Mutations in an antibody Fv designed against a bacterial Roadblock/LAMTOR2 domain-containing protein

Target, a bacterial Roadblock/LAMTOR2 domain-containing protein: MNKTDQVCQKIVSEFESVLAFGVVDLFSGKILGLFHTIPYFQQDYIDAVVAASVDLFRGKSITRIEALLAEQRGTQPRHLIEEVFMTTQSTYHFMRILPSKNVLVVLITERRISQAKGWSLLRLAMGDIEHVLQAD

Starting Fv, with VH and VL each numbered sequentially: VH: QVQLQQSGAELARPGASVKLSCKASGYTFDDYAIQWLKQRPGQGLEWIGAIYPVLDYTKFTQKFKDKATLTADKSSTTAYMQLSSLASEDSAVYYCARTDFEKKYLDYWGQGTTLTVSS VL: QAVVTQESALTTSPGETVTLTCRSSTGAATTGHSLNWVQEKPDHLFTGLIGGASNRFPGVPARFSGSLIGDKAALIITGAQTEDEAIYFCALIMLFPGVFGGGTKLTVL

Folding the sequences together gives this model.
Amino acid sequence: MNKTDQVCQKIVSEFESVLAFGVVDLFSGKILGLFHTIPYFQQDYIDAVVAASVDLFRGKSITRIEALLAEQRGTQPRHLIEEVFMTTQSTYHFMRILPSKNVLVVLITERRISQAKGWSLLRLAMGDIEHVLQAD
Amino acid sequence: QVQLQQSGAELARPGASVKLSCKASGYTFDDYAIQWLKQRPGQGLEWIGAIYPVLDYTKFTQKFKDKATLTADKSSTTAYMQLSSLASEDSAVYYCARTDFEKKYLDYWGQGTTLTVSS
Amino acid sequence: QAVVTQESALTTSPGETVTLTCRSSTGAATTGHSLNWVQEKPDHLFTGLIGGASNRFPGVPARFSGSLIGDKAALIITGAQTEDEAIYFCALIMLFPGVFGGGTKLTVL
């Protein structure tokens, strides 16, 4: 278990209603760290969720919006999405860019957690993620 | 201006309990954790534990797990530490200090509360 | 669990540059981001100086700086002043829990 996995594990293990925590390289789409307590999650499902999450921030639709906005402003395109909150019937997804490392941090929780708590948990972990990625 | 104002000196008997306070002002209380530390003469600083008010979460070092209880009142922006079953080794100066969640900057400290436990 | 080691005491003179060091048992990779320097002056006056190994907090004099040198964190006081006589603590603020070094007593003669 690498150092990034260990940070993910601490977040999931120390807090109730936390289901998964993950760190994804935005350039390659590769998982840099992951921990979850969902025993029926298979690798192909995890890979699909990661790809979909990356697509929210770097996919064709958002890239087109970024290009159109840059054209209107007479500037170079830049990435616009910094964070995403998504709900399903059973889960909350908190996703935020760590721009210093070009990674996406993803926290998945049950819906009974407050949104404020979810974002605070993600912020709590992001400093440690930045640190362990510097050691890389 | 960020300020952590701690309660005044306490004198207690062995076996009693005491509740120390740390009133925070000048910042958004829920955006920070409050750390609690102990200093005895000649023994440096010891970490007691931390409270994360927005998370409703506390964490302690193993030594203080059964000695200290941390709470917070968001409406008064005040953190509390209760010390139980007091003994002479609990005589010390106790500090609160804040940390932000992401950068973990330990920038502002309270002035300390002196606890004296005497028979 | 991490152990943080500092010099027990250092002596300098006004105007000199002095370097205090801090080593973590977990290595330089864990001392950088989460590492704080804290000053204790007489009558238990604690003030944060530096966070993230190198980021000086607002109001801290420019003569204080922090860096990573090899496997150690360093607090550098460029042009020490008599009021800098204090105890300096290095602290690691980990996710759970934090660890303090033993402190370095700096004497300015």

All structures and binding outcomes described here came from computation, not from experiment.

1. VL H33->N left predicted binding about the same, and the starting Fv remained the parent. In CDR-L1, the histidine had rested against target G127 and H131, hydrogen bonding to the backbone of G127 and, through its own backbone, to H131. The smaller asparagine bonded to target Q134 instead. Elsewhere, VL M94 gained contact with target H131, while VL L95 lost contact with target K10. The gains and losses appeared to cancel.

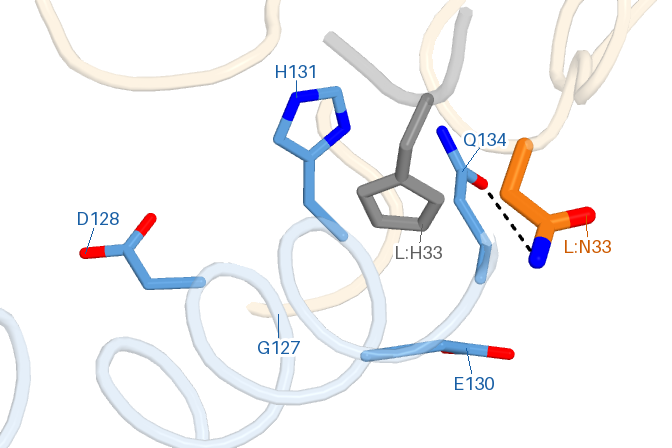
VL H33->N, with the old side chain in gray, the new one in orange, and target G127, D128, E130, H131 and Q134 in blue. In every panel, a dashed line is a polar contact in that particular model; a bond that most other predictions lack is treated as absent in the text.

2. VH F101->E + VH E102->V was far less likely to bind than the parent, by the model, and was dropped. In the parent's CDR-H3, F101 lay against target S120, R123 and L124, while E102 formed a salt bridge with target R96 and touched M126. The variant could not be placed reliably, so its contacts were unknown. Losing the aromatic ring or the charge pair could each have been costly, and this design did not separate them.

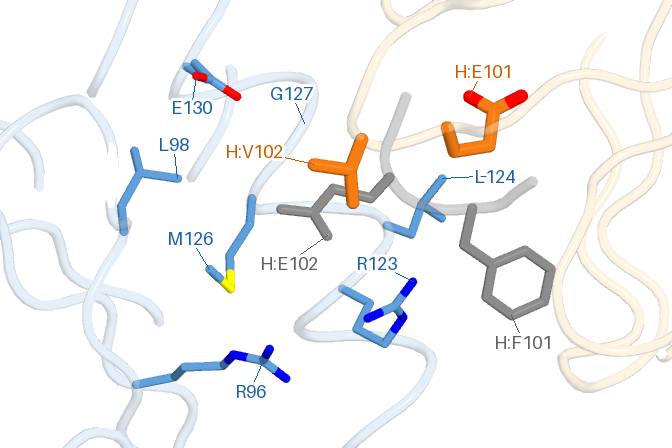
VH F101->E + VH E102->V, shown with target R96, R123, L124 and M126.

3. VH L55->I was expected to be a weaker binder and was not kept. This CDR-H2 leucine sat among target F15, K117, S120 and L121, and no dependable binding pose emerged for its replacement. Isoleucine matches leucine in size and hydrophobic character but branches closer to the backbone, which suggested that the site was sensitive to shape.

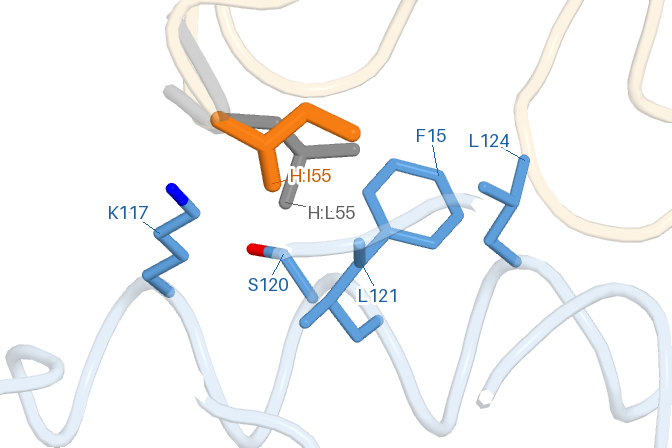
VH L55->I among target F15, K117, S120, L121 and L124.

4. VH K104->L + VL L95->N gave a much weaker predicted binder, so the parent stood. VH K104, in CDR-H3, had formed a salt bridge with target D128 and a hydrogen bond to the backbone of target L124, which a leucine side chain cannot do. VL L95, in CDR-L3, had offered a nonpolar surface to target K10 and L124, a role poorly suited to asparagine. The variant's position on the target was uncertain, and either mutation or both could have been responsible.

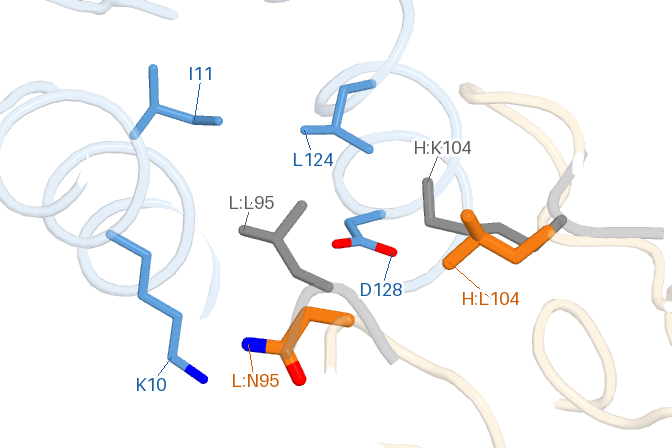
VH K104->L + VL L95->N laid onto the parent's pose, with target K10, I11, L124 and D128.

5. With VL F96->N, the model found the Fv far less likely to bind, and the mutation was discarded. The CDR-L3 phenylalanine had leaned on target K10 and F15, whereas the asparagine variant had no reliable pose. An aromatic ring can cover both a lysine's hydrocarbon stem and another ring, and a short polar amide probably could not replace that surface.

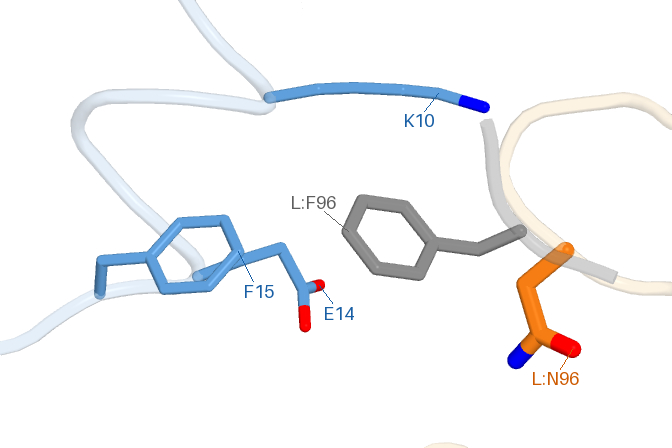
VL F96->N superimposed on the parent's pose, beside target K10, E14 and F15.

6. VL S34->H was predicted to weaken binding and was not carried forward. The CDR-L1 serine had made no consistent contact with the target, and the variant could not be positioned with confidence, so contacts did not explain the result. One possibility was that a rigid, polar ring fitted poorly next to VL H33.

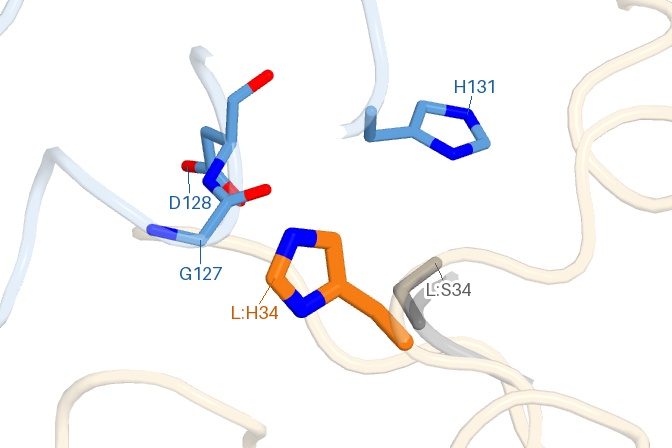
VL S34->H laid onto the parent's pose, near target G127, D128 and H131.

7. VH F101->E, made alone, was expected to be a far weaker binder, and the parent was again retained. The ring's contacts with target S120, R123 and L124 gave way to no well-defined interface. Glutamate might in principle have paired with target R123, but the result suggested that covering this helix with a ring mattered more. This mutation was thus enough to cause a large loss like that of design 2, even with VH E102 intact.

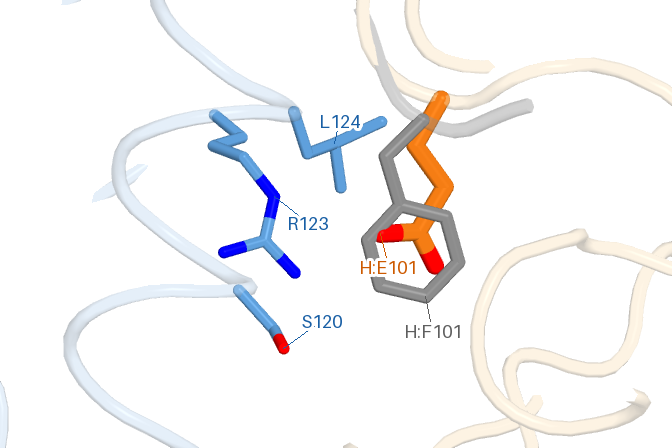
VH F101->E beside target S120, R123 and L124.

8. VH F101->Y + VL H33->N was more likely to bind, by the model, and became the parent. Tyrosine preserved the aromatic ring and its contacts with target S120 and L124, though not with R123. VL N33 touched target E130 in place of the histidine's interactions with G127 and H131. Because VL H33->N alone had been neutral, the gain probably arose from the tyrosine or from the combination. The tyrosine was not tested alone, and the contacts offered no clear explanation.

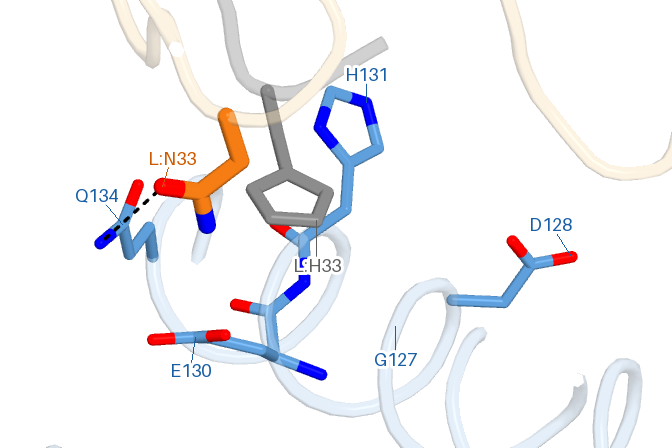
VL H33->N, shown with target G127, D128, E130, H131 and Q134.

9. VH Y101->R + VL T31->S produced a much weaker predicted binder than the new parent and was set aside. VH Y101 had covered target S120 and L124, while VL T31 in CDR-L1 had hydrogen bonded to target H131 and touched Q134. No trustworthy pose was obtained. Together with design 7, this was consistent with VH position 101 preferring an aromatic ring to a charge of either sign, although loss of the threonine's methyl group could also have contributed.

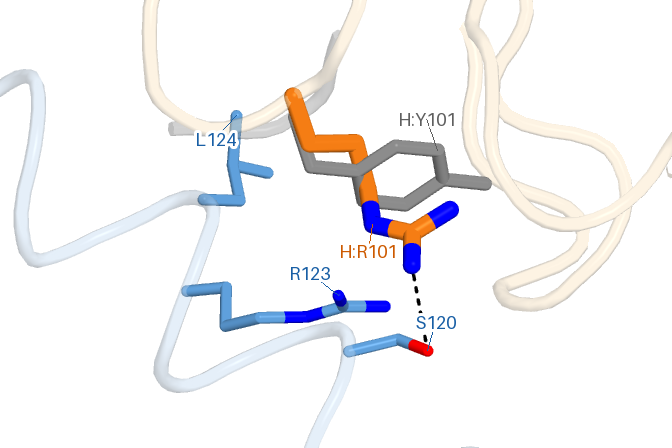
VH Y101->R with target S120, R123 and L124.

10. VL L95->I was about as likely to bind as the parent, by the model, and was not adopted. In this parent, the leucine contacted target L124 and D128, and its backbone hydrogen bonded to D128. Isoleucine rested against target H131 instead. The position seemed to tolerate another hydrophobic shape, perhaps because the new contact offset those lost.

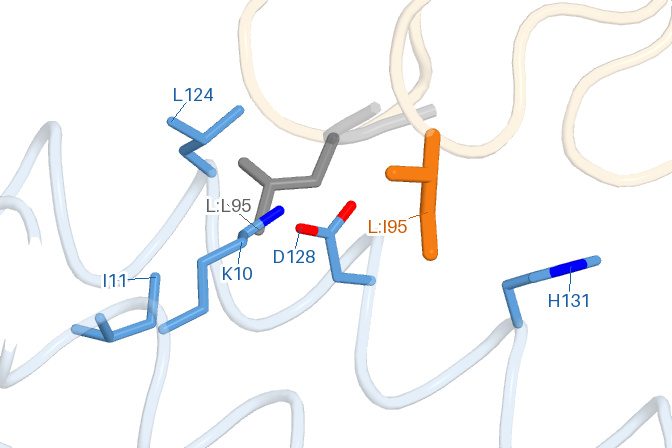
VL L95->I among target K10, I11, L124, D128 and H131.

11. VL M94->L made no appreciable difference to expected binding, so methionine stayed. This CDR-L3 residue had only grazed target D128 and H131, whereas leucine settled against H131. Exchanging nonpolar side chains of similar size at a lightly engaged position apparently changed little.

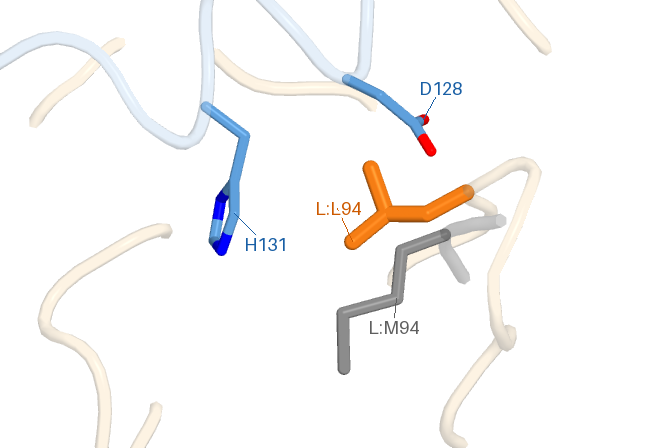
VL M94->L next to target D128 and H131.

12. VH L55->I, now made in the parent from design 8, was again expected to be a weaker binder and was rejected. This time the variant had a defined pose, in which isoleucine met the same target residues as leucine: F15, K117, S120 and L121. The contacts therefore did not account for the loss. Its recurrence in a second background supported the inference that branching near the backbone fitted the site or the loop less well.

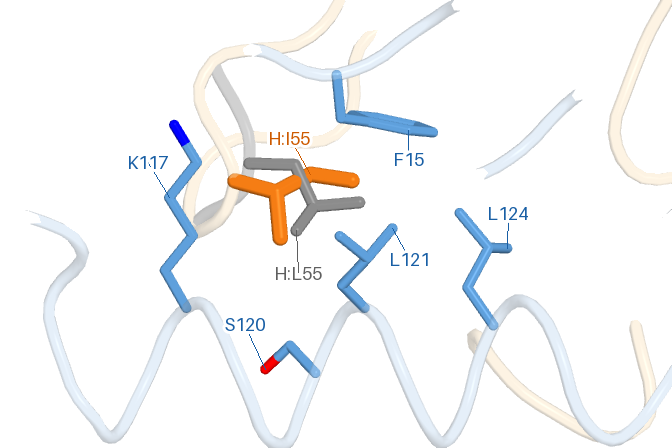
VH L55->I, shown with target F15, K117, S120, L121 and L124.

13. VL S34->L yielded a stronger predicted binder, which became the parent. Serine had only brushed target H131, but leucine lay against both G127 and H131. Glycine has no side chain and leaves an open patch on a helix, which leucine plausibly filled. Bulk alone seemed insufficient, given the loss with histidine in design 6, although that design had a different parent with VL H33 still adjacent.

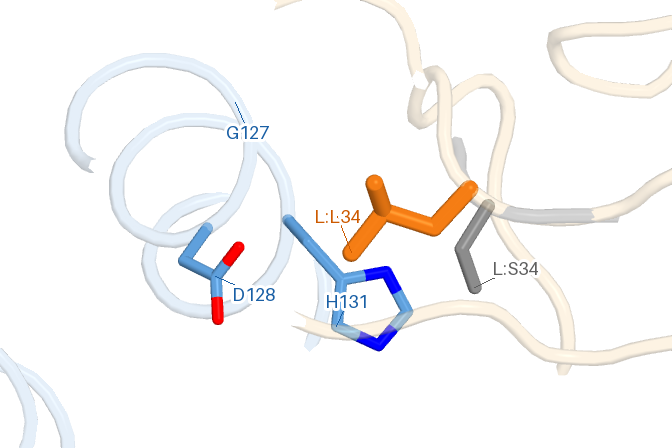
VL S34->L beside target G127, D128 and H131.

14. VH K104->R made the Fv more likely to bind, by the model, and was kept. Arginine retained the salt bridge with target D128 and the hydrogen bond to the backbone of target L124, and also packed against L124. Elsewhere, VH K103 gained a salt bridge with target E130, and the backbone of VL T26 bonded to target K3. VH E102 came close to target E130, a potentially repulsive pairing. The broader charged group of arginine and the added contacts presumably outweighed that cost.

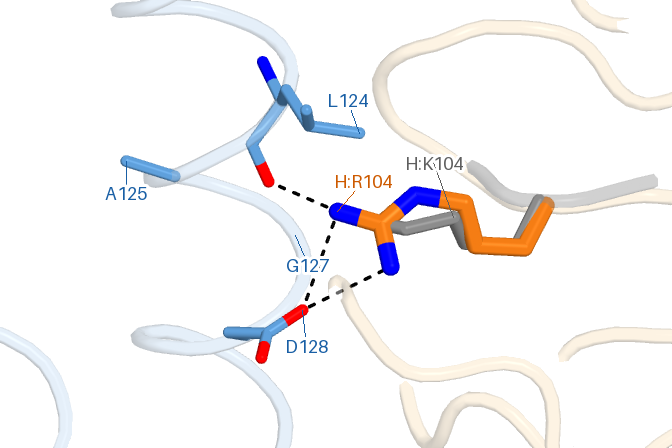
VH K104->R with target L124, A125, G127 and D128.

Design 14 was the best overall, carrying VH F101->Y + VH K104->R + VL H33->N + VL S34->L. It was expected to be a far stronger binder than the starting Fv, and its interface was modelled with confidence.

Final Fv: VH: QVQLQQSGAELARPGASVKLSCKASGYTFDDYAIQWLKQRPGQGLEWIGAIYPVLDYTKFTQKFKDKATLTADKSSTTAYMQLSSLASEDSAVYYCARTDYEKRYLDYWGQGTTLTVSS VL: QAVVTQESALTTSPGETVTLTCRSSTGAATTGNLLNWVQEKPDHLFTGLIGGASNRFPGVPARFSGSLIGDKAALIITGAQTEDEAIYFCALIMLFPGVFGGGTKLTVL

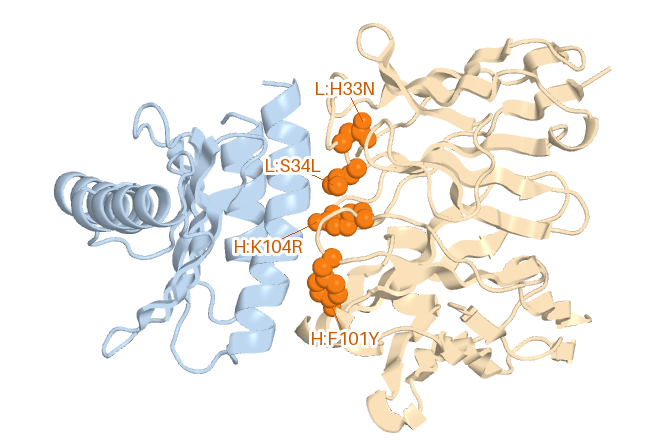
The whole final complex, with the target in pale blue, the Fv in pale orange, and side chains that differ from the start as orange spheres.

The predictions favored hydrophobic and aromatic side chains over this mostly helical site. These were leucine at VH 55 against target F15, K117, S120 and L121, an aromatic ring at VH 101 near target S120, and phenylalanine at VL 96 against target K10. Leucine at VL 34 extended the coverage to target G127, D128 and H131. VL 94 and VL 95 also contacted the target, and each tolerated a conservative hydrophobic exchange without gain.

Among charged contacts, the model favored arginine over lysine at VH 104, facing target D128. The final interface also paired VH K59 with target E14, VH E102 with target R96 and VH K103 with target E130. VH Y52 lay against target L124, and VH Y57 engaged target E14 and F15. None of these further pairings was tested by a single mutation.

The predictions argued against isoleucine at VH 55, histidine at VL 34 in the starting background, asparagine at VL 96 and glutamate at VH 101. Arginine at VH 101, valine at VH 102, leucine at VH 104 and asparagine at VL 95 were suspect as well, though each appeared only in a double mutant. Overall, the model preferred designs that preserved the aromatic rings and charge pairs while adding nonpolar contact along the target helix from L124 to H131.